# Reshaping a nanobody against the chromophore lyase CpcS/CpeS

The nanobody covers a patch of β-strands and adjoining loops on the chromophore lyase CpcS/CpeS from Limnothrix, where hydrophobic side chains lie among polar ones. All structures and outcomes here come from computation, not experiment.

Target sequence: MSTIAEFLEKCVGKWFSQRTGHNLTDRKSVLGKGDLWMETLTADAPEAIALCQKYGADPQAIAAGLKMRWEAITASPNKELGSSVLLALAPDPSGAGPLLATPGSNGQPQPGRYSFGSDGALWITLPVEGGWIEERIWFASDNLRFRSSTTTRSGGPTFASFCSEIRMGVTPPKA

Starting nanobody: QVQLQESGGGLVQAGGSLRLSCAASGNTSSIIMMGWYRQAPGKEREFVAAITTGGNTFYADSVKGRFTISRDNAKNTVYLQMNSLKPEDTAVYYCASIDTGYWGQGTQVTVSS

This is the structural model for those sequences.
């Protein structure tokens, strides 16, 4: 059973991501590719302290953090850029706990949650305007990660996606 | 327990082509994704291309449009067709069973200007 800190450390690196998404409201598919950079974020980092302040959370409760940046490639020549911070707060005895994420709006944010399935996959739930995102994240190996995601609103699921992510830069195994 | 053997490297002039092969042996039925990484001296080993048993392909931006990955499932062999080669493609190319974590020994590709 991995801890949240151990799991997020495995997420560190540069990843090539391919996503197949389905908008369930208009029944359109979304295909995307992009680069994703993930690095650990220490509890004393300015971004971590600022995010805790926004949620009214104690920075001493931080168990692990990630800073993420991405460049998505669409069908047009334009790239979509983004960044986000995630902070996992101290787990309960089951290994589950609160999850803070960079909010998408100026509203008062509510924390998400993380937990682990019996198969070792990480499950996260993040509130969004009008609903929530549920995401399952797991590794086939150190260099291949999968994510499946569903966005649910008052009328039911509105979006679903699956990502395959390949680690782009690798330290070679010791000889 | 998987063994990966690369072949097909060599010296080629810029603009030329090479085809790399990677044969997998051992417990190959568990592999769902194979591919290629490359490492130039003093640099990190970087992703090049990958293919699943279902034929889905993945390419780094630096090689898209020039390199083509393909697979012969009956032979447990993956191929990398490298066209329009550039001096910056010079590296040792490593085959990997990406989902199971095994690596080949590497094959040198050198592109002269």
């Amino acid at each position: 059973m991995s801890t949240i800190a151990e799991f997020l450390e495995k997420c560190v690196g540069k990843w090539f991501s391919q996503r197949t998404g389905h908008n369930l409201t208009d029944r359109k598919s979304v295909l995307g590719k992009g680069d994703l950079w993930m690095e650990t974020l220490t509890a004393d980092a300015p971004e971590a302290i600022a995010l805790c302040q926004k949620y009214g959370a104690d920075p001493q409760a931080i168990a692990a953090g990630l800073k993420m940046r991405w460049e998505a490639i669409t069908a047009s020549p334009n790239k979509e850029l983004g960044s986000s911070v995630l902070l996992a707060l101290a787990p309960d005895p089951s290994g589950a706990g609160p999850l803070l994420a960079t909010p998408g709006s100026n509203g008062q944010p509510q924390p998400g949650r993380y937990s682990f399935g019996s198969d070792g996959a990480l499950w996260i739930t993040l509130p969004v305007e009008g609903g929530w995102i549920e995401e399952r994240i797991w590794f086939a190996s150190d260099n291949l990660r999968f994510r499946s995601s569903t966005t649910t609103r008052s009328g039911g699921p509105t979006f679903a996606s699956f990502c395959s992510e390949i680690r782009m830069g690798v330290t070679p195994p010791k000889a | 327990q998987v063994q990966l053997q690369e072949s097909g490297g060599g010296l080629v002039q810029a603009g030329g082509s090479l085809r790399l092969s990677c044969a997998a042996s051992g417990n190959t039925s568990s592999i769902i994704m194979m591919g290629w990484y490359r490492q130039a001296p003093g640099k990190e080993r970087e992703f090049v291309a990958a293919i699943t048993t279902g034929g889905n392909t993945f390419y780094a931006d630096s090689v898209k449009g020039r390199f083509t990955i393909s697979r012969d499932n009956a032979k447990n062999t993956v191929y990398l067709q490298m066209n329009s080669l550039k001096p910056e493609d010079t590296a040792v190319y490593y085959c990997a069973s990406i989902d199971t974590g095994y690596w080949g020994q590497g094959t040198q590709v050198t592109v002269s200007s």

Numbering runs sequentially along each chain and follows no antibody scheme. Initially, the binder's CDR loops meet target F16, Q18, S141, L144, S164 and I166, while its framework lies along the target stretch from I166 to P173. This nanobody is the first working design, and a variant replaces it only if predicted to bind better.

## 1. I32L+T57S+I98K

Binder I32 and T57 graze target F146 and Q18, respectively, and I98 makes a backbone hydrogen bond to target S141. For this variant, the predicted strength of binding shrinks sharply. No reliable binding pose emerges. Lysine's charge may be unwelcome near the target's hydrophobic side chains, but its effect is not isolated.

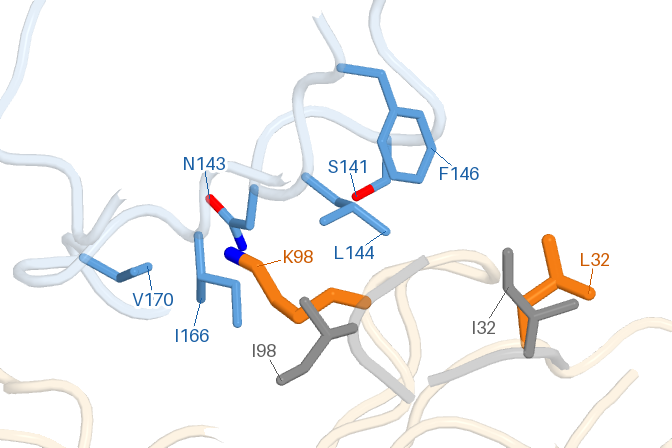
I98K and I32L are laid onto the working design's pose near target S141, L144 and F146, with old side chains gray, new ones orange and target residues blue. These views use one predicted model apiece and draw its polar contacts as dashes; the discussion ignores those that don't recur across predictions.

## 2. M33L+D99G+T100F

Binder M33 rests against target L144 and I166. D99 skims target A140, S141 and L144, and T100 skims S141. Modelled binding strength seems far lower than for the working design. The new contacts are uncertain, though glycine could make CDR3 too flexible.

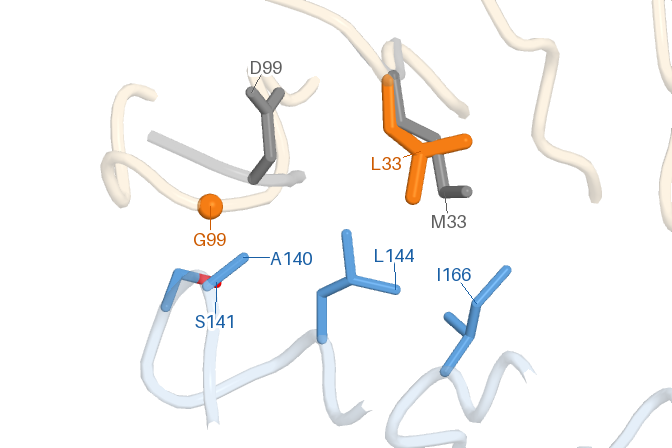
M33L and D99G are overlaid on the working pose beside target A140, S141, L144 and I166.

## 3. A50S+F58Y

Binder A50 lightly touches target I166, while F58 spreads across target F16, Q18, S164 and I166. The prediction is that A50S+F58Y leaves the nanobody binding less tightly. Its placement is unresolved. Both mutations add a hydroxyl, which may be costly to bury without a hydrogen-bond partner.

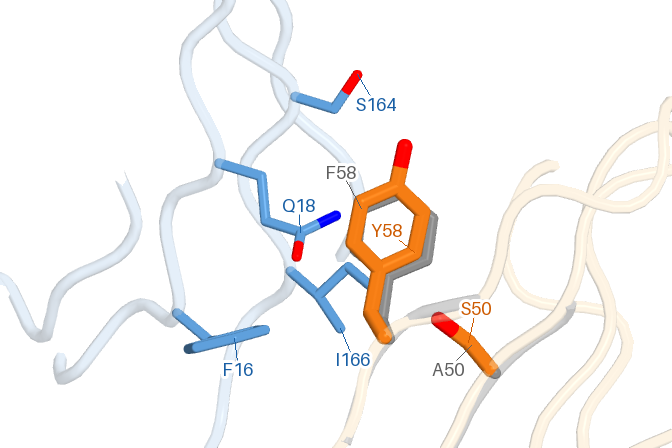
F58Y and A50S are overlaid on the working pose near target F16, Q18, S164 and I166.

## 4. M33K+I98M

These mutations replace the methionine against target L144 and I166 and the isoleucine bonded to target S141. Against the working design, they are predicted to make a much poorer binder. No dependable pose results, plausibly because lysine brings a charge to a hydrophobic patch.

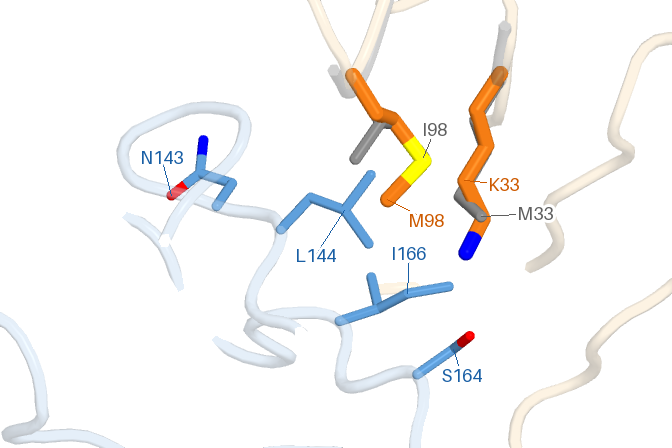
I98M and M33K are superimposed on the working pose by target N143, L144, S164 and I166.

## 5. I32V+F58Y+I98N

Binder I32 brushes target F146, F58 covers the patch around target F16, and I98 bonds to target S141. With these mutations, the binder's computed hold loosens greatly. The complex is too uncertain to interpret, although added polarity at positions 58 and 98 may contribute.

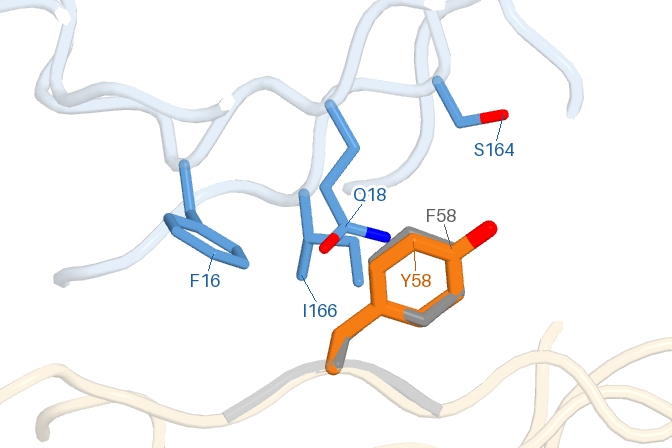
F58Y is placed on the working pose among target F16, Q18, S164 and I166.

## 6. Y59E+I98N

Binder Y59 just reaches target F16, and I98 has its backbone bond to target S141. For this variant, the expected strength of binding falls steeply, and no convincing pose is found. Asparagine may be too polar for a place near target L144 and I166, but Y59E could also be responsible.

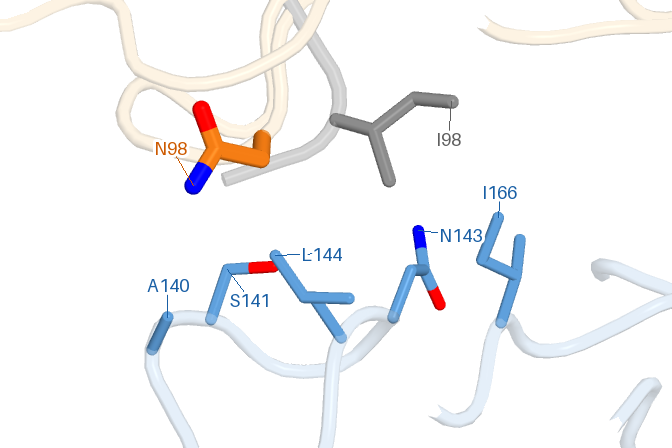
I98N is overlaid on the working pose near target S141, N143, L144 and I166.

## 7. T57Y+Y59G+T100D

The three original residues make only glancing contact with target Q18, F16 and S141, respectively. Predicted binding strength appears far below that of the working design. The variant cannot be placed reliably, and such slight original contacts do not explain the loss.

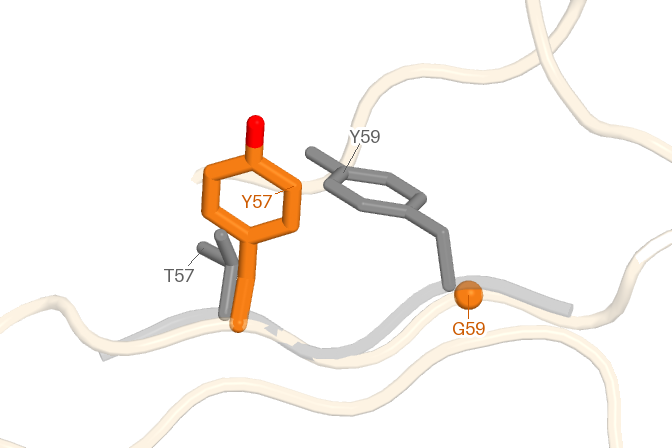
T57Y and Y59G are shown with no target residue close enough to draw.

## 8. F58I+G101L

Binder F58 lies on target F16, Q18, S164 and I166, while G101 grazes target S141. F58I+G101L is expected to leave the nanobody binding much less tightly. Without a trustworthy pose, one guess is that leucine hinders a CDR3 conformation that glycine allows.

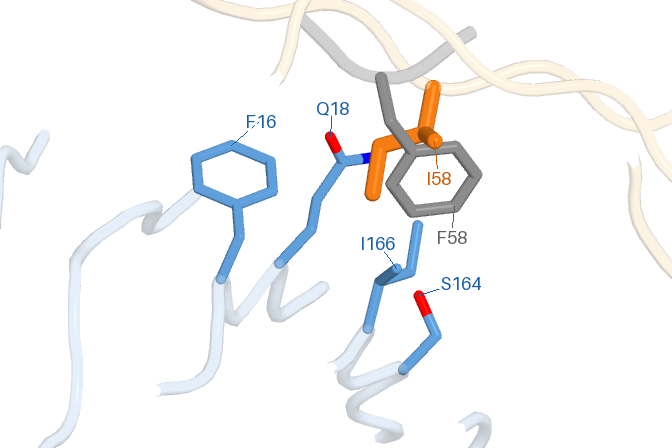
F58I is shown with target F16, Q18, S164 and I166.

## 9. F58G+I98T+D99V

Binder F58 covers target F16 and its neighbors, I98 bonds to target S141, and D99 brushes that same serine and nearby residues. Compared with the working design, this is predicted to be a far poorer binder. Its pose is undetermined. Glycine leaves no side chain to meet target F16, which may be part of the cost.

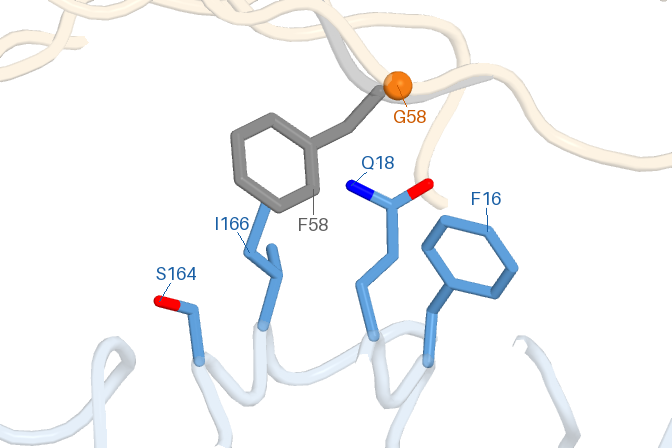
F58G is mapped onto the working pose beside target F16, Q18, S164 and I166.

## 10. T53I+I98L+D99N

Binder T53 has no lasting target contact, I98 bonds to target S141, and D99 skims target A140, S141 and L144. With these mutations, the modelled hold loosens markedly. No credible pose is available to explain why, and the starting nanobody remains the working design.

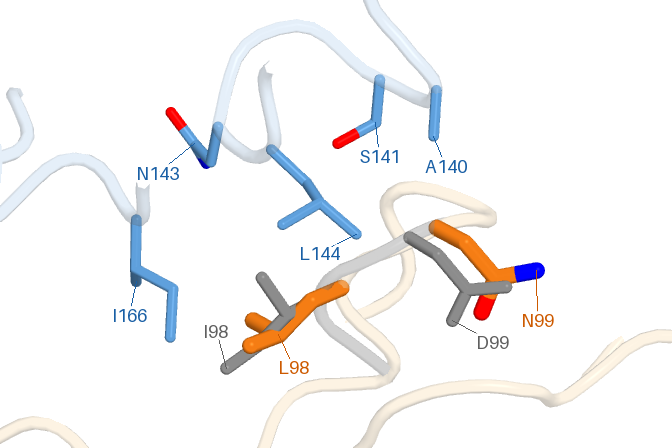
I98L and D99N are overlaid on the working pose near target A140, S141, L144 and I166.

## 11. F58P+I98L

Binder F58 contacts target F16, Q18, S164 and I166, whereas I98 offers just its backbone bond to target S141. For the F58P+I98L variant, the predicted strength of binding grows, and it becomes the working design.

L98 keeps the backbone bond and also nestles against target L144 and I166. Leucine branches farther from the backbone than isoleucine, which may help it fit this hydrophobic pair. P58 touches only target F16, and the nanobody shifts. Binder A50 now leans on target I166, and T52 meets and hydrogen-bonds to target Q18, while some framework contacts with target G169 and V170 disappear.

Neither mutation can take sole credit. I98L also appears in design 10, so the accompanying changes evidently matter.

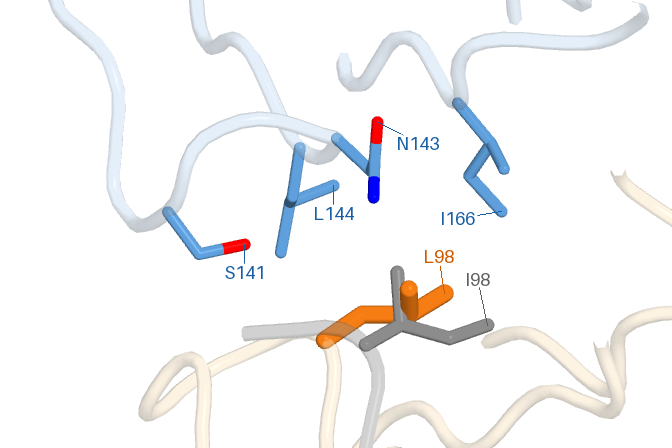
I98L is shown with target S141, N143, L144 and I166.

## 12. P58S+L98E

Binder P58 sits on target F16, and L98 touches target L144 and I166 while bonding to S141. Computed binding strength seems much lower than for the working design. No clear pose emerges. Both replacements are polar, and glutamate's charge is probably costly to bury beside hydrophobic residues.

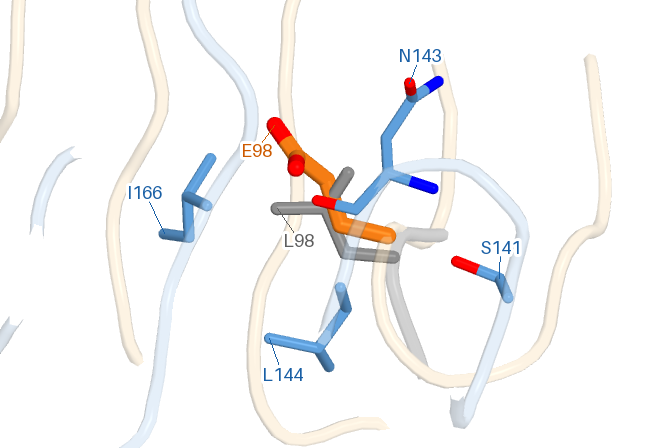
L98E is laid onto the working pose near target S141, N143, L144 and I166.

## 13. T52P+N56V+G101D

Binder T52 and N56 both hydrogen-bond to target Q18 and touch target I166 and F16, respectively. G101 grazes target S141. In the prediction, these mutations leave the nanobody binding far less tightly.

P52 loses steady contact. V56 lies against target Q18 and K33, but bonds to Q18 only through the backbone. D101 meets target S141 and brings its negative charge near target D142. Binder L98 also loses its hydrophobic contacts, although F47 gains one with target I166. Lost side-chain hydrogen bonding, poorer packing and repulsion may all contribute.

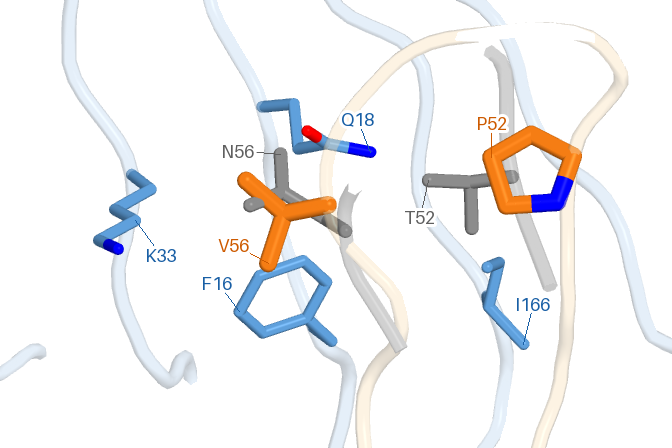
N56V and T52P are shown with target F16, Q18, K33 and I166.

## 14. M34R+P58F+L98I

Binder M34 has no stable target contact, P58 touches target F16, and L98 engages target S141, L144 and I166. Against the working design, these mutations are predicted to give a much poorer binder.

The pose shifts, with F58 recovering its original contacts and the framework regaining contacts with target V170. I98 keeps target S141 and L144 but loses I166, while binder A50 and T52 release target I166 and Q18, respectively. The two reversions probably undo the earlier gain, and arginine at the normally buried position 34 may also strain the fold.

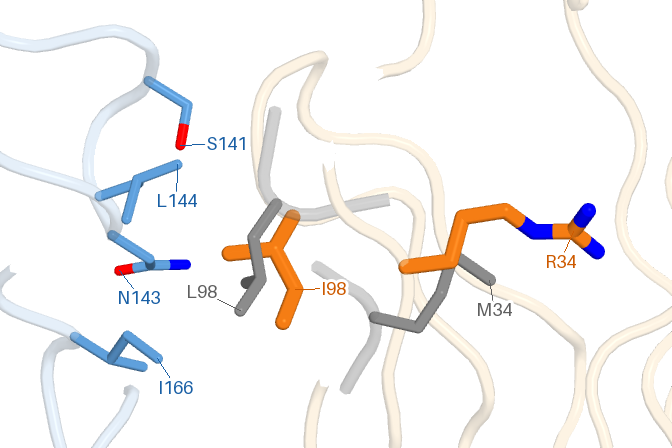
L98I and M34R are shown with target S141, N143, L144 and I166.

## 15. M33Y+A50G+D99N

Binder M33 rests on target L144, A50 rests on target I166, and D99 brushes target A140 and L144. With these mutations, the binder's predicted hold tightens, and this becomes the working design.

Y33 keeps the contact with target L144, extends to F146 and S164, and hydrogen-bonds to S164. Tyrosine seems suited to this mixed surface, offering a ring to the hydrophobic residues and a hydroxyl to the serine. G50 makes no steady contact but may leave room for the ring, and N99 stays peripheral. Binder T52 loses its packing against target Q18 but retains the hydrogen bond. The contacts point to M33Y, though no design tests it alone.

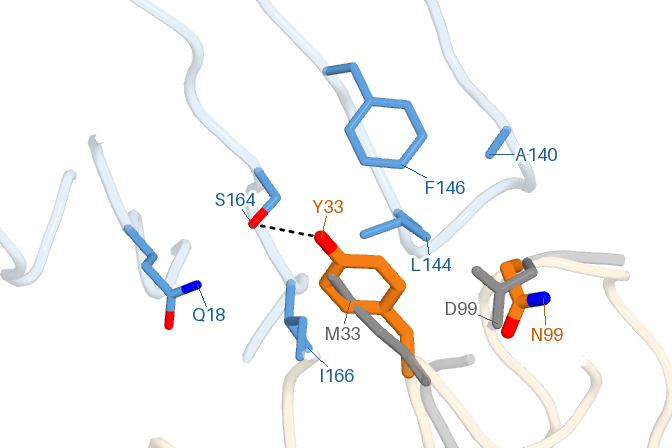
M33Y and D99N are shown with target A140, L144, F146 and S164.

## 16. N56G+P58I+Y59F

Binder N56 hydrogen-bonds to target Q18 and K33 and, like P58, touches target F16. Y59 has no persistent contact. For this variant, the modelled strength of binding drops sharply.

I58 still meets target F16, but G56 and F59 make no steady contact, and binder Y33 loses target F146 and S164. New framework contacts with target N143, R167 and M168 apparently cannot make up for what the CDRs lose.

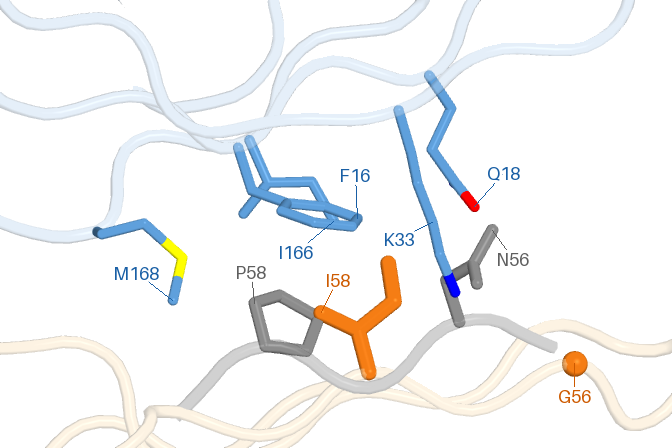
P58I and N56G are shown with target F16, Q18, K33, I166 and M168.

## 17. Y33N+L98V

Binder Y33 spans target L144, F146 and S164, while L98 engages target S141, L144 and I166. Predicted binding strength seems far lower than for the working design. No reliable pose is found. Both replacements are smaller and may fall short of the hydrophobic patch.

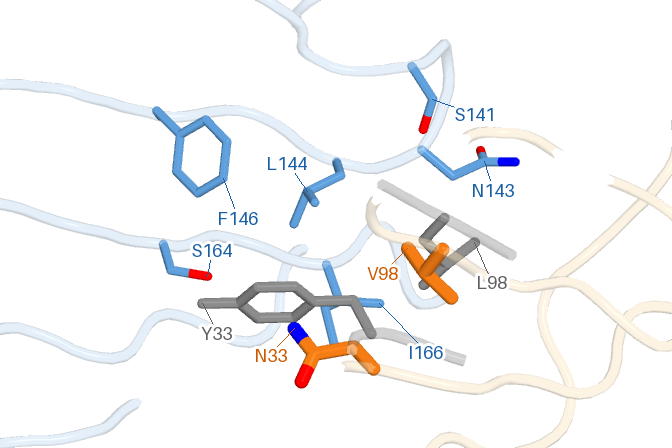
L98V and Y33N are overlaid on the working pose near target L144, F146, S164 and I166.

## What this target wants from a binder

The best overall is design 15, which carries M33Y+A50G+F58P+I98L+D99N. It is predicted to bind far better than the starting nanobody, and its interface is modelled with confidence.

Final sequence: QVQLQESGGGLVQAGGSLRLSCAASGNTSSIIYMGWYRQAPGKEREFVAGITTGGNTPYADSVKGRFTISRDNAKNTVYLQMNSLKPEDTAVYYCASLNTGYWGQGTQVTVSS

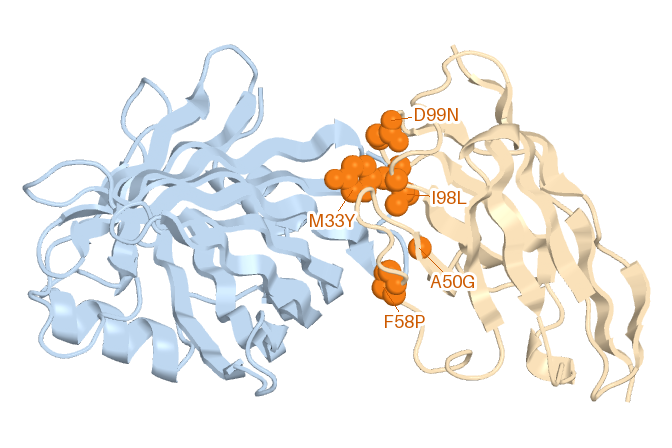
The whole final complex shows the target in pale blue, the binder in pale orange and side chains that differ from the start as orange spheres.

The predictions favor covering the hydrophobic patch of target L144, F146 and I166. Binder position 33 does this with a tyrosine that also bonds to target S164, and position 98 with a leucine that keeps the backbone bond to target S141. In CDR2, the favored combination is a compact proline at 58 against target F16, with polar T52 and N56 bonding to target Q18 and N56 also reaching target K33. Framework E44, R45 and F47 complete the interface along target M168 to T171.

The predictions disfavor designs with charged or small polar residues at binder positions 33 and 98, without hydrogen-bonding side chains at 52 and 56, or with an acidic residue near target D142. Because every design changes several residues together, these preferences are best read as applying to combinations.